# Fitting an antibody to the polar face of a DUF1320 protein

A surface rich in charged and polar groups is awkward to bind. Water already satisfies those groups, and a binder that displaces it must supply partners of its own. This site on a DUF1320 domain-containing protein from Sulfitobacter poses that problem, mixing arginines, lysines and a glutamate with exposed backbone.

Target sequence: MTYATVDDLKQTIPNRDLALLTDFDGAGDTVDDSRLEAALRDGTAEVNGMISKVVALPLDNPPDMLRVACRDIAIHRLYANAGRVTETQQKLRDAAMSYLRMIRDGKVSIGDSEGGAEVEASEGAMTIEGPERVFTRDSLRRF

Starting antibody Fv: VH: QVQLQESGPGLVAPSQSLSITCTVSGFSLTKSDVNWVRQPPGKGLEWLGMITDRGLTAYNSALKSRLSISKDNSKSQVFLKMNSLHTDDTARYYCARTEHDGMDYWGQGTTLTVSS VL: DIVLTQSPASLSASVGETVTITCRASGNIKGYLAWYQQKQGKSPQLLVYYAFILVDGVPSRFSGSGSGTQYSLKINSLQPDDFGSYYCQHIDSYPFTFGGGTKLEIK

Co-folded model of the target and the binder:
Amino acid sequence: MTYATVDDLKQTIPNRDLALLTDFDGAGDTVDDSRLEAALRDGTAEVNGMISKVVALPLDNPPDMLRVACRDIAIHRLYANAGRVTETQQKLRDAAMSYLRMIRDGKVSIGDSEGGAEVEASEGAMTIEGPERVFTRDSLRRF
Amino acid sequence: QVQLQESGPGLVAPSQSLSITCTVSGFSLTKSDVNWVRQPPGKGLEWLGMITDRGLTAYNSALKSRLSISKDNSKSQVFLKMNSLHTDDTARYYCARTEHDGMDYWGQGTTLTVSS
Amino acid sequence: DIVLTQSPASLSASVGETVTITCRASGNIKGYLAWYQQKQGKSPQLLVYYAFILVDGVPSRFSGSGSGTQYSLKINSLQPDDFGSYYCQHIDSYPFTFGGGTKLEIK
């Protein structure tokens, strides 16, 4: 099971690049879902590699930020394989890795973790949009 | 340092053809996309078309029958050709690199006047 | 083709004011929207890409936001150097159309 889906990738990658990132040897006019699926498996492995020592895997109800992190890591891998990584993809991957490092270092606790460290609330300017979140049960302030 | 520079004829008669050359330096045409944009006097920006690192082209839908973009990677040059010129094609013509999901470096542009 | 409707077409403001320019897309562009500034007689300069990421060296008083079909550029505490024309452009799919522009003039 992957944290993000093929549809997550298709809704995030610009339409101009979908075929090019998945069909390196062809005309670049068809999208190869198997290449997208492989990138998601690799992104999931990278997420799990970062968090496995502080959470029990598999997660029963992974937080949505893991979906976002996996998505952005997978996209970066697709662009890297095409030799086309831009600053957009690099910045989004860096934000994903920063979030994962906070989990690994015990600064963010995620859902089903029983042994997670206490979390200081913080806002990541590049990765957190919408309502401010504090990742403890007592600090959920709104829906 | 990334630079783009346009060179073109300056003045052309109606019904003739335009050929403008964009010479680039500080980056490779095999790793970046280049766009063509024009701006009529006192008006906004109009995207004309582009050529990708792999040589694929795309064009402004209203102008595509008159436009051709090509490049020579070894000479670091991108070419814009436009046929059947009208006085309405009078504008400043820019080439610009796509990077950062935007056109991050622009040439200074070259002015084309189409006048009878 | 995606059409970008930019508003207002022109705007007068004083130094120190905060202004917002909007760009509405005729279809979802997935955040692939850029903002450009063009000063009189100069080439356009990229300010913002991917809706909200500032180009290095652009002052932090500029900020971009939006998603889907609706996007904004905000300029806090206007400076004399900020007056000029502003354009949005999408790059999700071909053609990479521009908005009609906003002329920002000193009041």
């Amino acid at each position: 099971m992957t944290y993000a889906t093929v549809d997550d990738l298709k809704q995030t990658i610009p339409n101009r690049d979908l075929a090019l990132l998945t069909d390196f040897d062809g005309a670049g006019d068809t999208v190869d879902d198997s290449r997208l699926e492989a990138a998601l498996r690799d992104g999931t492995a990278e997420v799990n590699g970062m968090i496995s020592k502080v959470v029990a895997l598999p997660l029963d109800n992974p937080p949505d930020m893991l979906r976002v992190a996996c998505r952005d890591i997978a996209i970066h891998r697709l662009y890297a394989n095409a030799g086309r990584v831009t600053e957009t993809q690099q910045k989004l991957r860096d934000a994903a890795m920063s979030y994962l490092r906070m989990i690994r270092d015990g600064k963010v606790s995620i859902g089903d973790s029983e042994g997670g460290a206490e979390v200081e609330a913080s806002e990541g300017a590049m990765t957190i949009e919408g309502p401010e979140r504090v990742f403890t049960r007592d600090s959920l302030r709104r829906f | 340092q990334v630079q783009l520079q346009e060179s073109g004829p300056g003045l052309v008669a109606p019904s003739q053809s335009l050929s403008i050359t964009c010479t680039v330096s500080g980056f490779s045409l095999t790793k970046s996309d280049v766009n063509w944009v024009r701006q009529p006097p006192g008006k906004g920006l109009e995207w004309l078309g582009m050529i990708t690192d792999r040589g694929l082209t795309a064009y402004n839908s209203a102008l595509k029958s008159r436009l051709s973009i090509s490049k020579d990677n070894s000479k670091s040059q991108v070419f814009l050709k436009m046929n059947s010129l009208h006085t309405d094609d009078t504008a400043r013509y820019y080439c610009a690199r796509t990077e950062h999901d935007g056109m991050d470096y622009w040439g200074q542009g070259t002015t084309l006047t189409v006048s009878s | 083709d995606i059409v970008l409707t930019q508003s207002p077409a022109s705007l007068s403001a004083s130094v120190g004011e905060t202004v917002t320019i909007t760009c509405r897309a005729s279809g979802n562009i997935k955040g692939y929207l850029a903002w450009y500034q063009q000063k009189q007689g100069k080439s356009p300069q990229l300010l913002v890409y991917y809706a909200f990421i500032l180009v290095d060296g652009v002052p932090s008083r500029f900020s971009g936001s939006g998603s889907g079909t609706q996007y904004s550029l905000k300029i806090n505490s206007l400076q004399p150097d900020d007056f000029g024309s502003y354009y949005c452009q999408h790059i999700d799919s071909y053609p990479f159309t521009f908005g009609g522009g906003t002329k920002l003039e000193i009041k």

All structures and outcomes here are computed, and none has been tested experimentally. Numbering runs sequentially along each chain. Antibody residues are marked heavy-chain or light-chain, and unmarked residues belong to the target. Each mutant is compared with the parent, the best design so far.

## Heavy-chain R54L + H100F

What happens when two polar side chains turn hydrophobic? Heavy-chain R54 grazes A82, and heavy-chain H100 rests against E87.

The modelled interface deteriorates, so the parent stays. The antibody repositions, with the leucine making no lasting contact and the phenylalanine still against E87. A nonpolar ring may be a poor neighbor for that carboxylate.

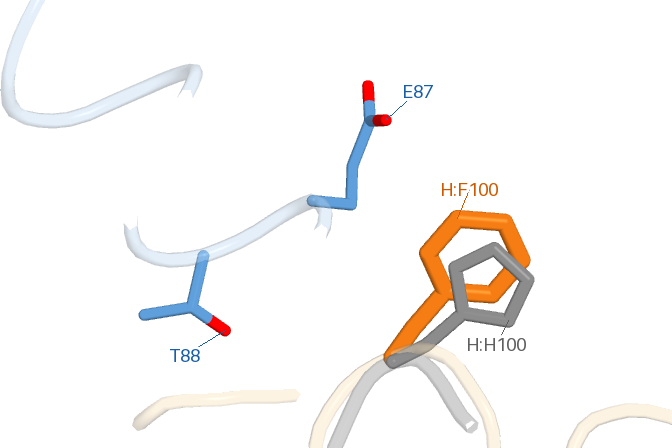
Heavy-chain H100F beside E87 and T88, with the old side chain gray, the new one orange and target residues blue. Here and below, any dashes link polar atoms that lie close in one sampled model; the discussion ignores those that don't recur across predictions.

## Light-chain D92S + Y94N

Can CDR-L3 use smaller side chains? Light-chain D92 hydrogen-bonds with N15 and the backbone of N15 and R16, while light-chain Y94 lies against R16.

The mutant is far less likely to bind, by the model, and is dropped. No reliable binding arrangement emerges. One plausible cost is the tyrosine ring, a broad surface for arginine to lean on.

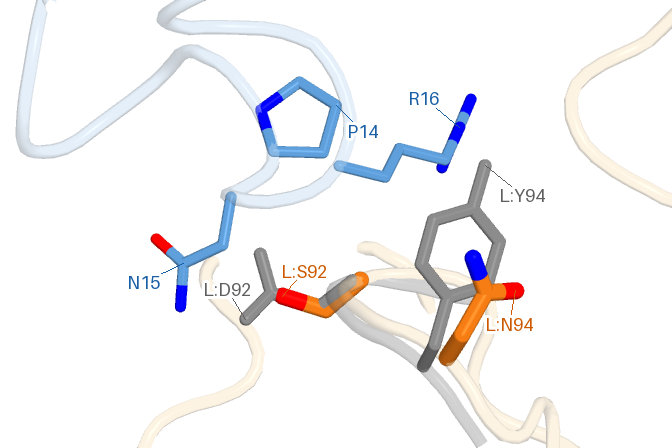
Light-chain D92S + Y94N with P14, N15 and R16.

## Light-chain Y49V + F52P

How do two aromatic substitutions fare? Light-chain Y49, a framework residue, hydrogen-bonds to E87 and presses against E87 and T88. Light-chain F52 has no regular target contact.

The pair is predicted to destabilize the complex and is discarded. Neither new residue engages the target, and the antibody moves. Light-chain Y50 trades T88 and L92 for F135, and heavy-chain D101 loses its bond to T88. The tyrosine at light-chain 49 may have anchored this edge, though proline could also distort the loop.

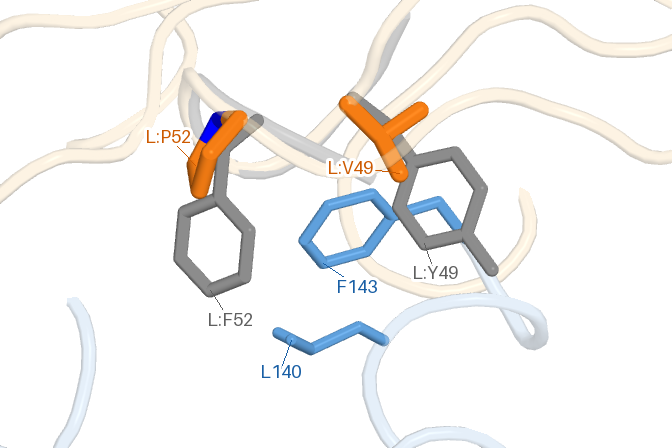
Light-chain Y49V + F52P with L140 and F143, the old binder laid onto the new pose.

## Light-chain K30H + F52L + I53L

What if a lysine becomes histidine alongside two hydrophobic swaps? Light-chain K30 hydrogen-bonds to N15 and the backbone of K10 and I13, and touches Q11. Light-chain I53 meets K91, while light-chain F52 is unengaged.

The changes are predicted to be severely damaging, and the parent remains. Histidine keeps only the Q11 contact. Light-chain L52 stays unengaged and light-chain L53 skims T88, although light-chain Y49 gains a bond to K91. Histidine probably lacks the reach and charge that let lysine serve several acceptors.

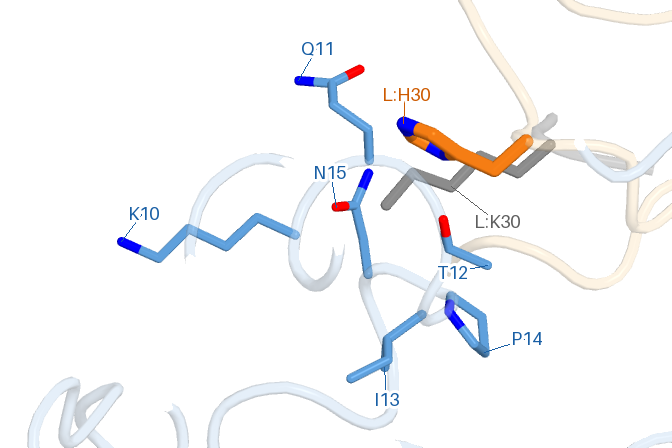
Light-chain K30H with the target segment from K10 to N15.

## Heavy-chain D101G + light-chain Y32F

What follows from removing a carboxylate and a hydroxyl? Heavy-chain D101 forms a salt bridge with R16 and hydrogen-bonds to T88. Light-chain Y32 bonds to the T12 backbone and rests on P14.

This mutant is predicted to bind much more weakly and is set aside. Glycine makes no sustained contact, and phenylalanine touches T12, I13 and P14 without the hydrogen bond. As the antibody shifts, light-chain Y49 and Y50 leave T88. Nonpolar contact apparently cannot replace the missing polar links.

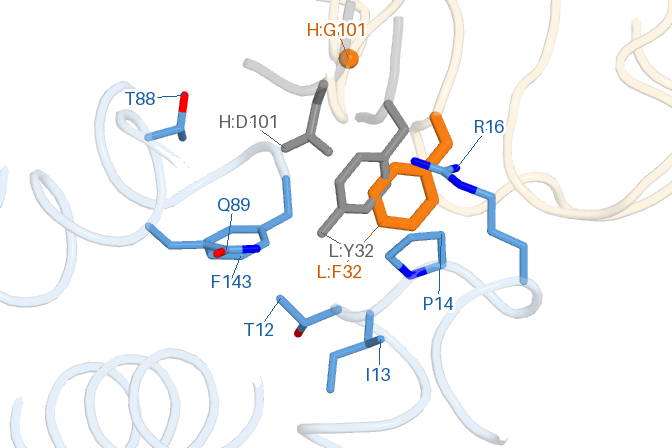
Heavy-chain D101G + light-chain Y32F with target residues including T12, P14, R16 and T88.

## Light-chain F52Y + I91V + D92Q

How does the interface respond to an added hydroxyl, a lost methyl and a neutralized acid? Light-chain F52 is unengaged, light-chain I91 bonds to R16 through its backbone, and light-chain D92 grips N15 and R16.

The modelled interface improves, making this the new parent. In a somewhat different orientation, valine and glutamine preserve the backbone bonds, though the bond to the N15 side chain goes. Tyrosine brushes L92 and R137. The contacts do not explain the gain, but they suggest that light-chain 92 needs no negative charge.

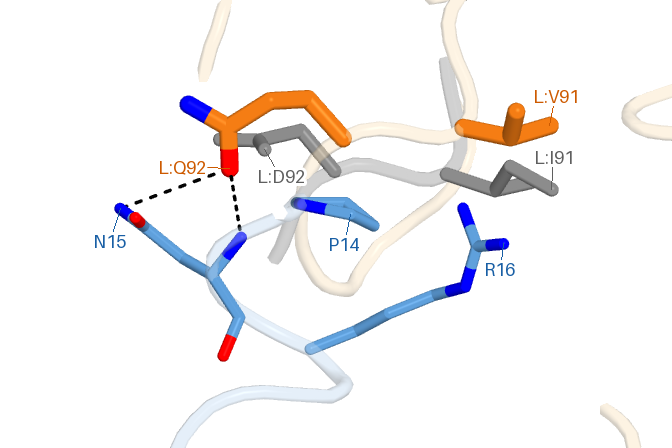
Light-chain I91V + D92Q with P14, N15 and R16.

## Heavy-chain R54L + light-chain S93L

Do leucines suit these peripheral positions? Heavy-chain R54 now hydrogen-bonds to the A82 backbone, and light-chain S93 lightly touches N15 and R16.

The model makes binding far less likely and finds no dependable placement, so the parent stands. Leucine cannot replace the arginine's hydrogen bond, and its bulk might crowd CDR-L3. Both mutants containing heavy-chain R54L have fared worse, though neither isolates it.

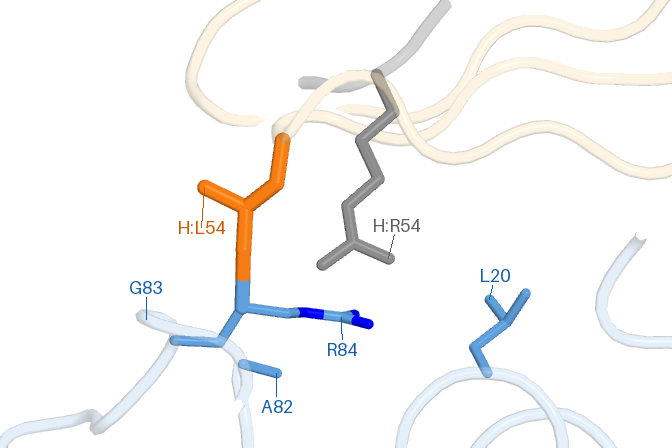
Heavy-chain R54L with L20, A82, G83 and R84.

## Light-chain Y32M + Y52G

Can methionine and glycine stand in for tyrosines? Light-chain Y32 bonds to the T12 backbone and covers P14, while light-chain Y52 only grazes L92 and R137.

The combination is predicted to destabilize the complex greatly and is abandoned. No trustworthy bound structure results. Methionine offers neither a hydroxyl for T12 nor a flat ring for P14, and glycine may loosen CDR-L2.

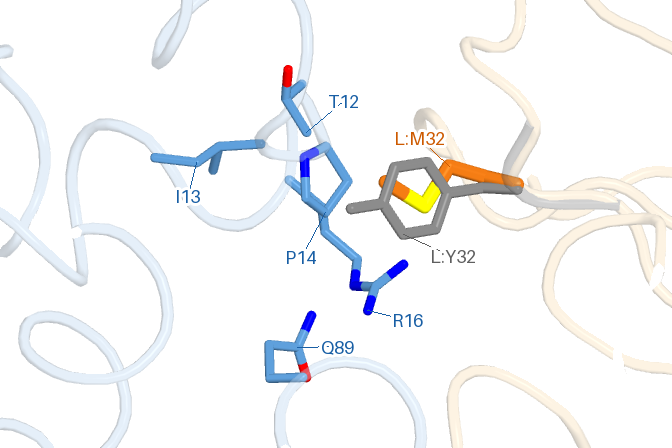
Light-chain Y32M with target residues including T12 and P14, the mutant laid onto the parent's pose.

## Heavy-chain H100N + light-chain I53L

What do an amide and a differently branched side chain bring? Heavy-chain H100 lies against E87, and light-chain I53 against K91.

Together they are predicted to be advantageous, and both carry forward. Asparagine keeps the E87 contact and adds a backbone hydrogen bond to T88. Leucine reaches both T88 and K91, and light-chain D56 gains a salt bridge to K91. The pair seems to seat this helix more snugly. Light-chain I53L also appeared in a much poorer mutant, so its companions evidently matter.

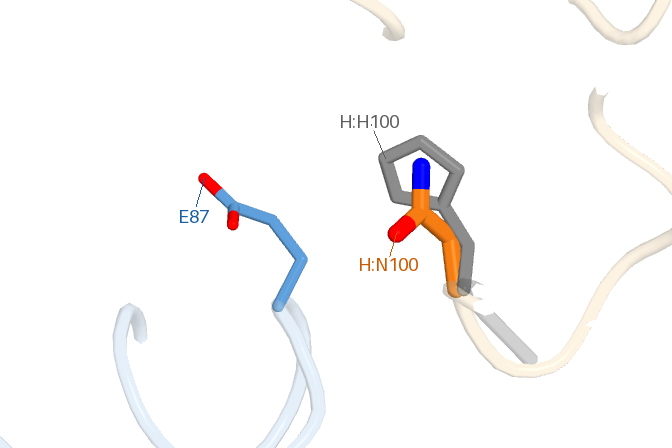
Heavy-chain H100N beside E87.

## Heavy-chain D53N + light-chain L53N

Does asparagine suit position 53 of each chain? Heavy-chain D53 forms a salt bridge with R84, and light-chain L53 nestles against T88 and K91.

Predicted binding weakens, and the parent is kept. The salt bridge becomes a hydrogen bond, while light-chain N53 only skims T88, K91 and R141. The bond from heavy-chain N100 to T88 and the bridge from light-chain D56 to K91 disappear. Losing leucine's nonpolar surface may unsettle that patch.

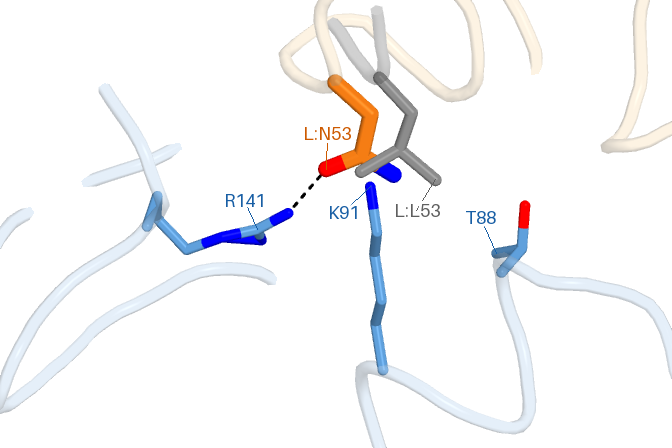
Light-chain L53N with T88, K91 and R141.

## Light-chain Y52H + Y94S

What happens when histidine and serine replace tyrosines? Light-chain Y52 brushes L92, and light-chain Y94 flanks R16.

The result is predicted to be highly damaging, and neither change is kept. The model cannot place the antibody with any certainty. As with asparagine earlier, a small polar residue at light-chain 94 probably leaves R16 short of cover.

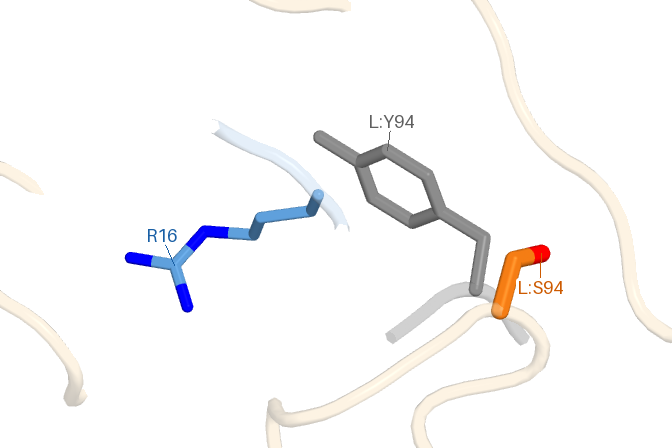
Light-chain Y94S beside R16, the mutant laid onto the parent's pose.

## Heavy-chain D53W + light-chain G31R

How does the site take two much larger residues? Heavy-chain D53 pairs with the charge of R84, while light-chain G31 makes no persistent contact.

The mutant is predicted to bind more tightly and becomes the parent. Tryptophan lies across G83 and R84, which still has a salt bridge to heavy-chain D33. New hydrogen bonds join the heavy-chain K31 backbone to R84, light-chain Y32 to Q89 and light-chain Y49 to E87. The broad ring plausibly compensates for the lost acid. Light-chain R31 sits near the like-charged R141, so its own value is unclear.

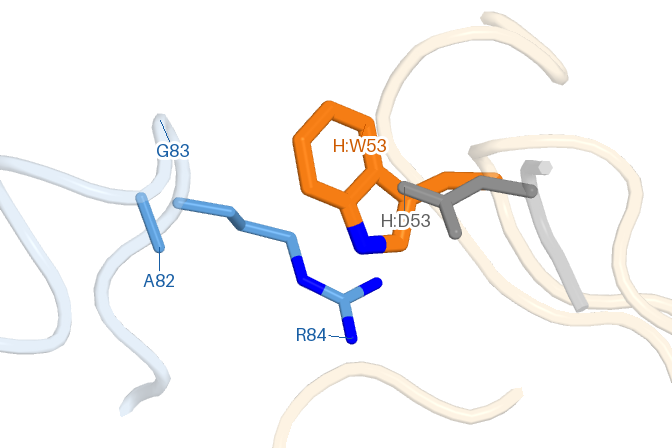
Heavy-chain D53W with A82, G83 and R84.

## Light-chain K30I + Y52F

Can these positions do without polar tips? Light-chain K30 bonds to K10, I13 and N15, and light-chain Y52 now rests against F143.

The modelled interface deteriorates, leaving the parent in place. Phenylalanine retains F143, but isoleucine merely contacts T12. Light-chain Y49 loses its bond to E87, and light-chain Q92 its packing against N15. The lysine's missing hydrogen bonds are the likeliest cause.

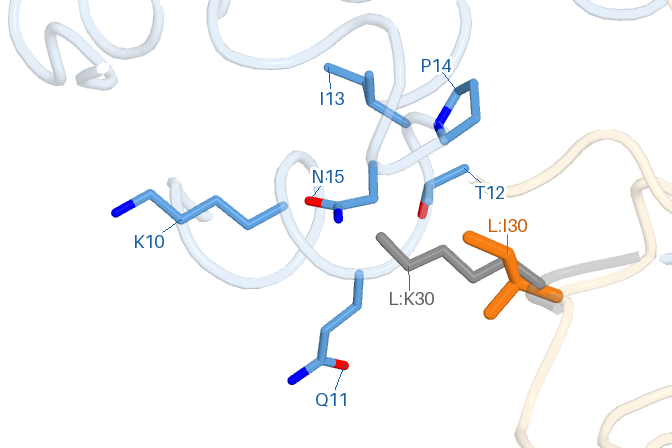
Light-chain K30I with the target segment from K10 to N15.

## Light-chain Y32G + Y49L + Y94R

What if three tyrosines change together? Light-chain Y32 engages T12, P14 and Q89, light-chain Y49 engages E87, T88 and K91, and light-chain Y94 meets R16.

By the model, binding becomes much less likely, and the mutant is discarded. No convincing complex forms. Glycine and leucine cannot supply the hydroxyl bonds, and the new arginine could repel R16, but these effects cannot be separated.

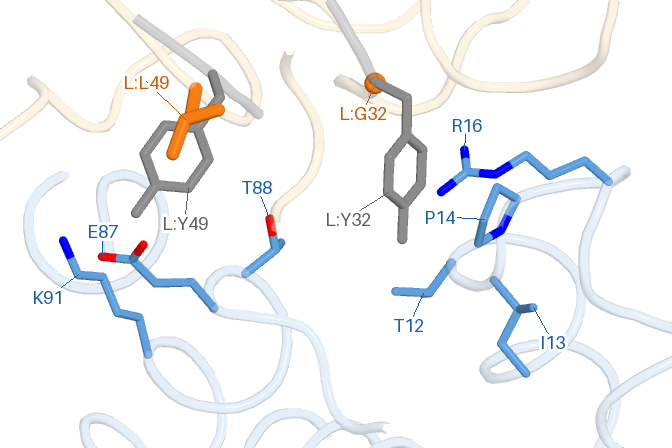
Light-chain Y32G + Y49L with target residues including T12, P14, E87 and K91, the mutant laid onto the parent's pose.

## Light-chain Y52K + D56W

Does it matter where CDR-L2 carries a ring and a charge? Light-chain Y52 contacts F143, while light-chain D56 now only grazes K91.

The swap is predicted to destabilize the complex, so the parent holds. The antibody reorients, leaving lysine without a regular partner and tryptophan skimming P131, R133 and L140. Heavy-chain Y105 picks up F143, apparently without making up the loss.

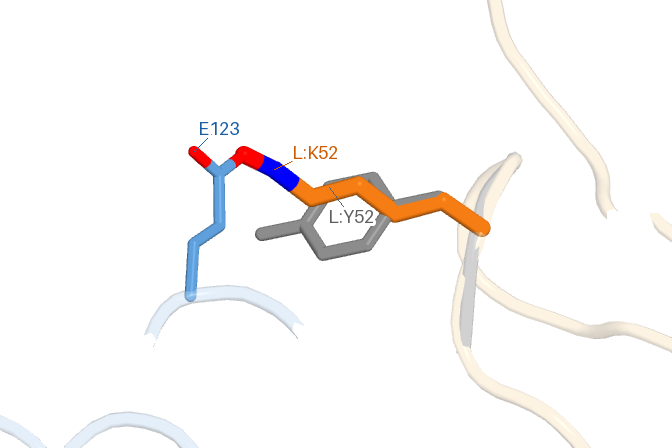
Light-chain Y52K with E123, the old binder laid onto the new pose.

## Heavy-chain D101L + light-chain Y52E

What comes of removing one acid and adding another elsewhere? Heavy-chain D101 links R16 and T88, and light-chain Y52 lies against F143.

Far weaker binding is predicted, and the changes are dropped. Leucine only brushes R16 and T88, and glutamate grazes R142. The antibody shifts, separating heavy-chain W53 from G83 and breaking the bonds from heavy-chain R54 to A82 and light-chain Y32 to Q89. Like glycine, leucine cannot pair with R16's charge, a likely shared cause.

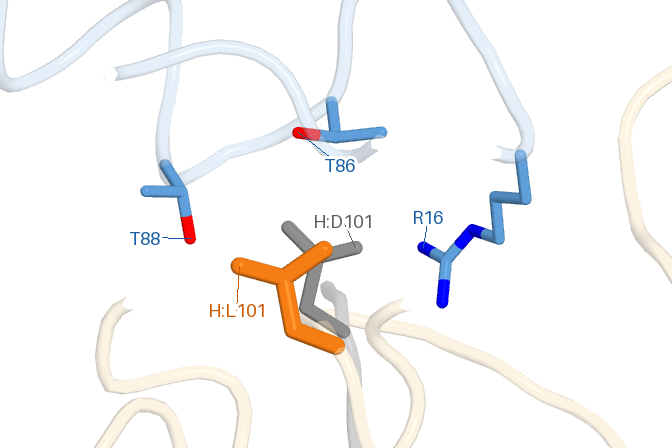
Heavy-chain D101L with R16, T86 and T88.

## What this target wants

The best design carries heavy-chain D53W + H100N and light-chain G31R + F52Y + I53L + I91V + D92Q. It is predicted to bind far more tightly than the starting antibody, and the model is confident in its interface.

Final design: VH: QVQLQESGPGLVAPSQSLSITCTVSGFSLTKSDVNWVRQPPGKGLEWLGMITWRGLTAYNSALKSRLSISKDNSKSQVFLKMNSLHTDDTARYYCARTENDGMDYWGQGTTLTVSS VL: DIVLTQSPASLSASVGETVTITCRASGNIKRYLAWYQQKQGKSPQLLVYYAYLLVDGVPSRFSGSGSGTQYSLKINSLQPDDFGSYYCQHVQSYPFTFGGGTKLEIK

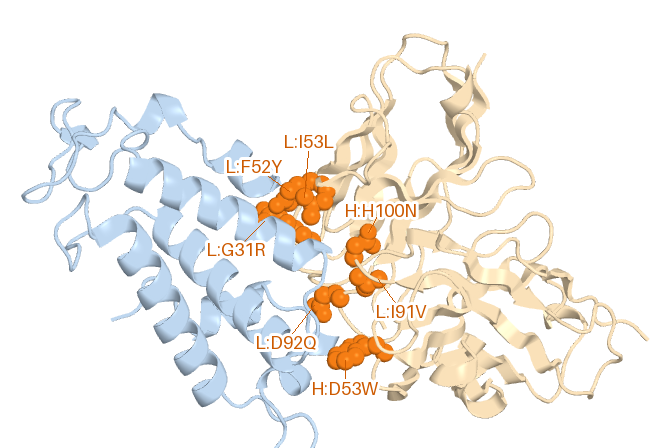
The final complex, with the target pale blue, the antibody pale orange and side chains that differ from the start as orange spheres.

Because changes always came in groups, individual roles remain inferences. The predictions favor giving each key target arginine both an acid and aromatic cover. R16 has heavy-chain D101 with light-chain Y94 and F96, while R84 has heavy-chain D33 and W53.

Along K10 to R16, they favor a long, charged donor at light-chain 30, tyrosine at light-chain 32, and backbone hydrogen bonds from light-chain 91 and 92. Around E87 to L92, they favor tyrosines at light-chain 49 and 50, leucine at light-chain 53 and a compact polar residue at heavy-chain 100. At the edges, the best design has a ring at light-chain 52 against F143 and arginine at heavy-chain 54 bonding to A82.

The predictions argue against removing the heavy-chain D101 acid, shortening light-chain K30, or replacing light-chain Y32, Y49 or Y94. Added hydrophobic bulk looks most useful where the surrounding polar partners stay in place.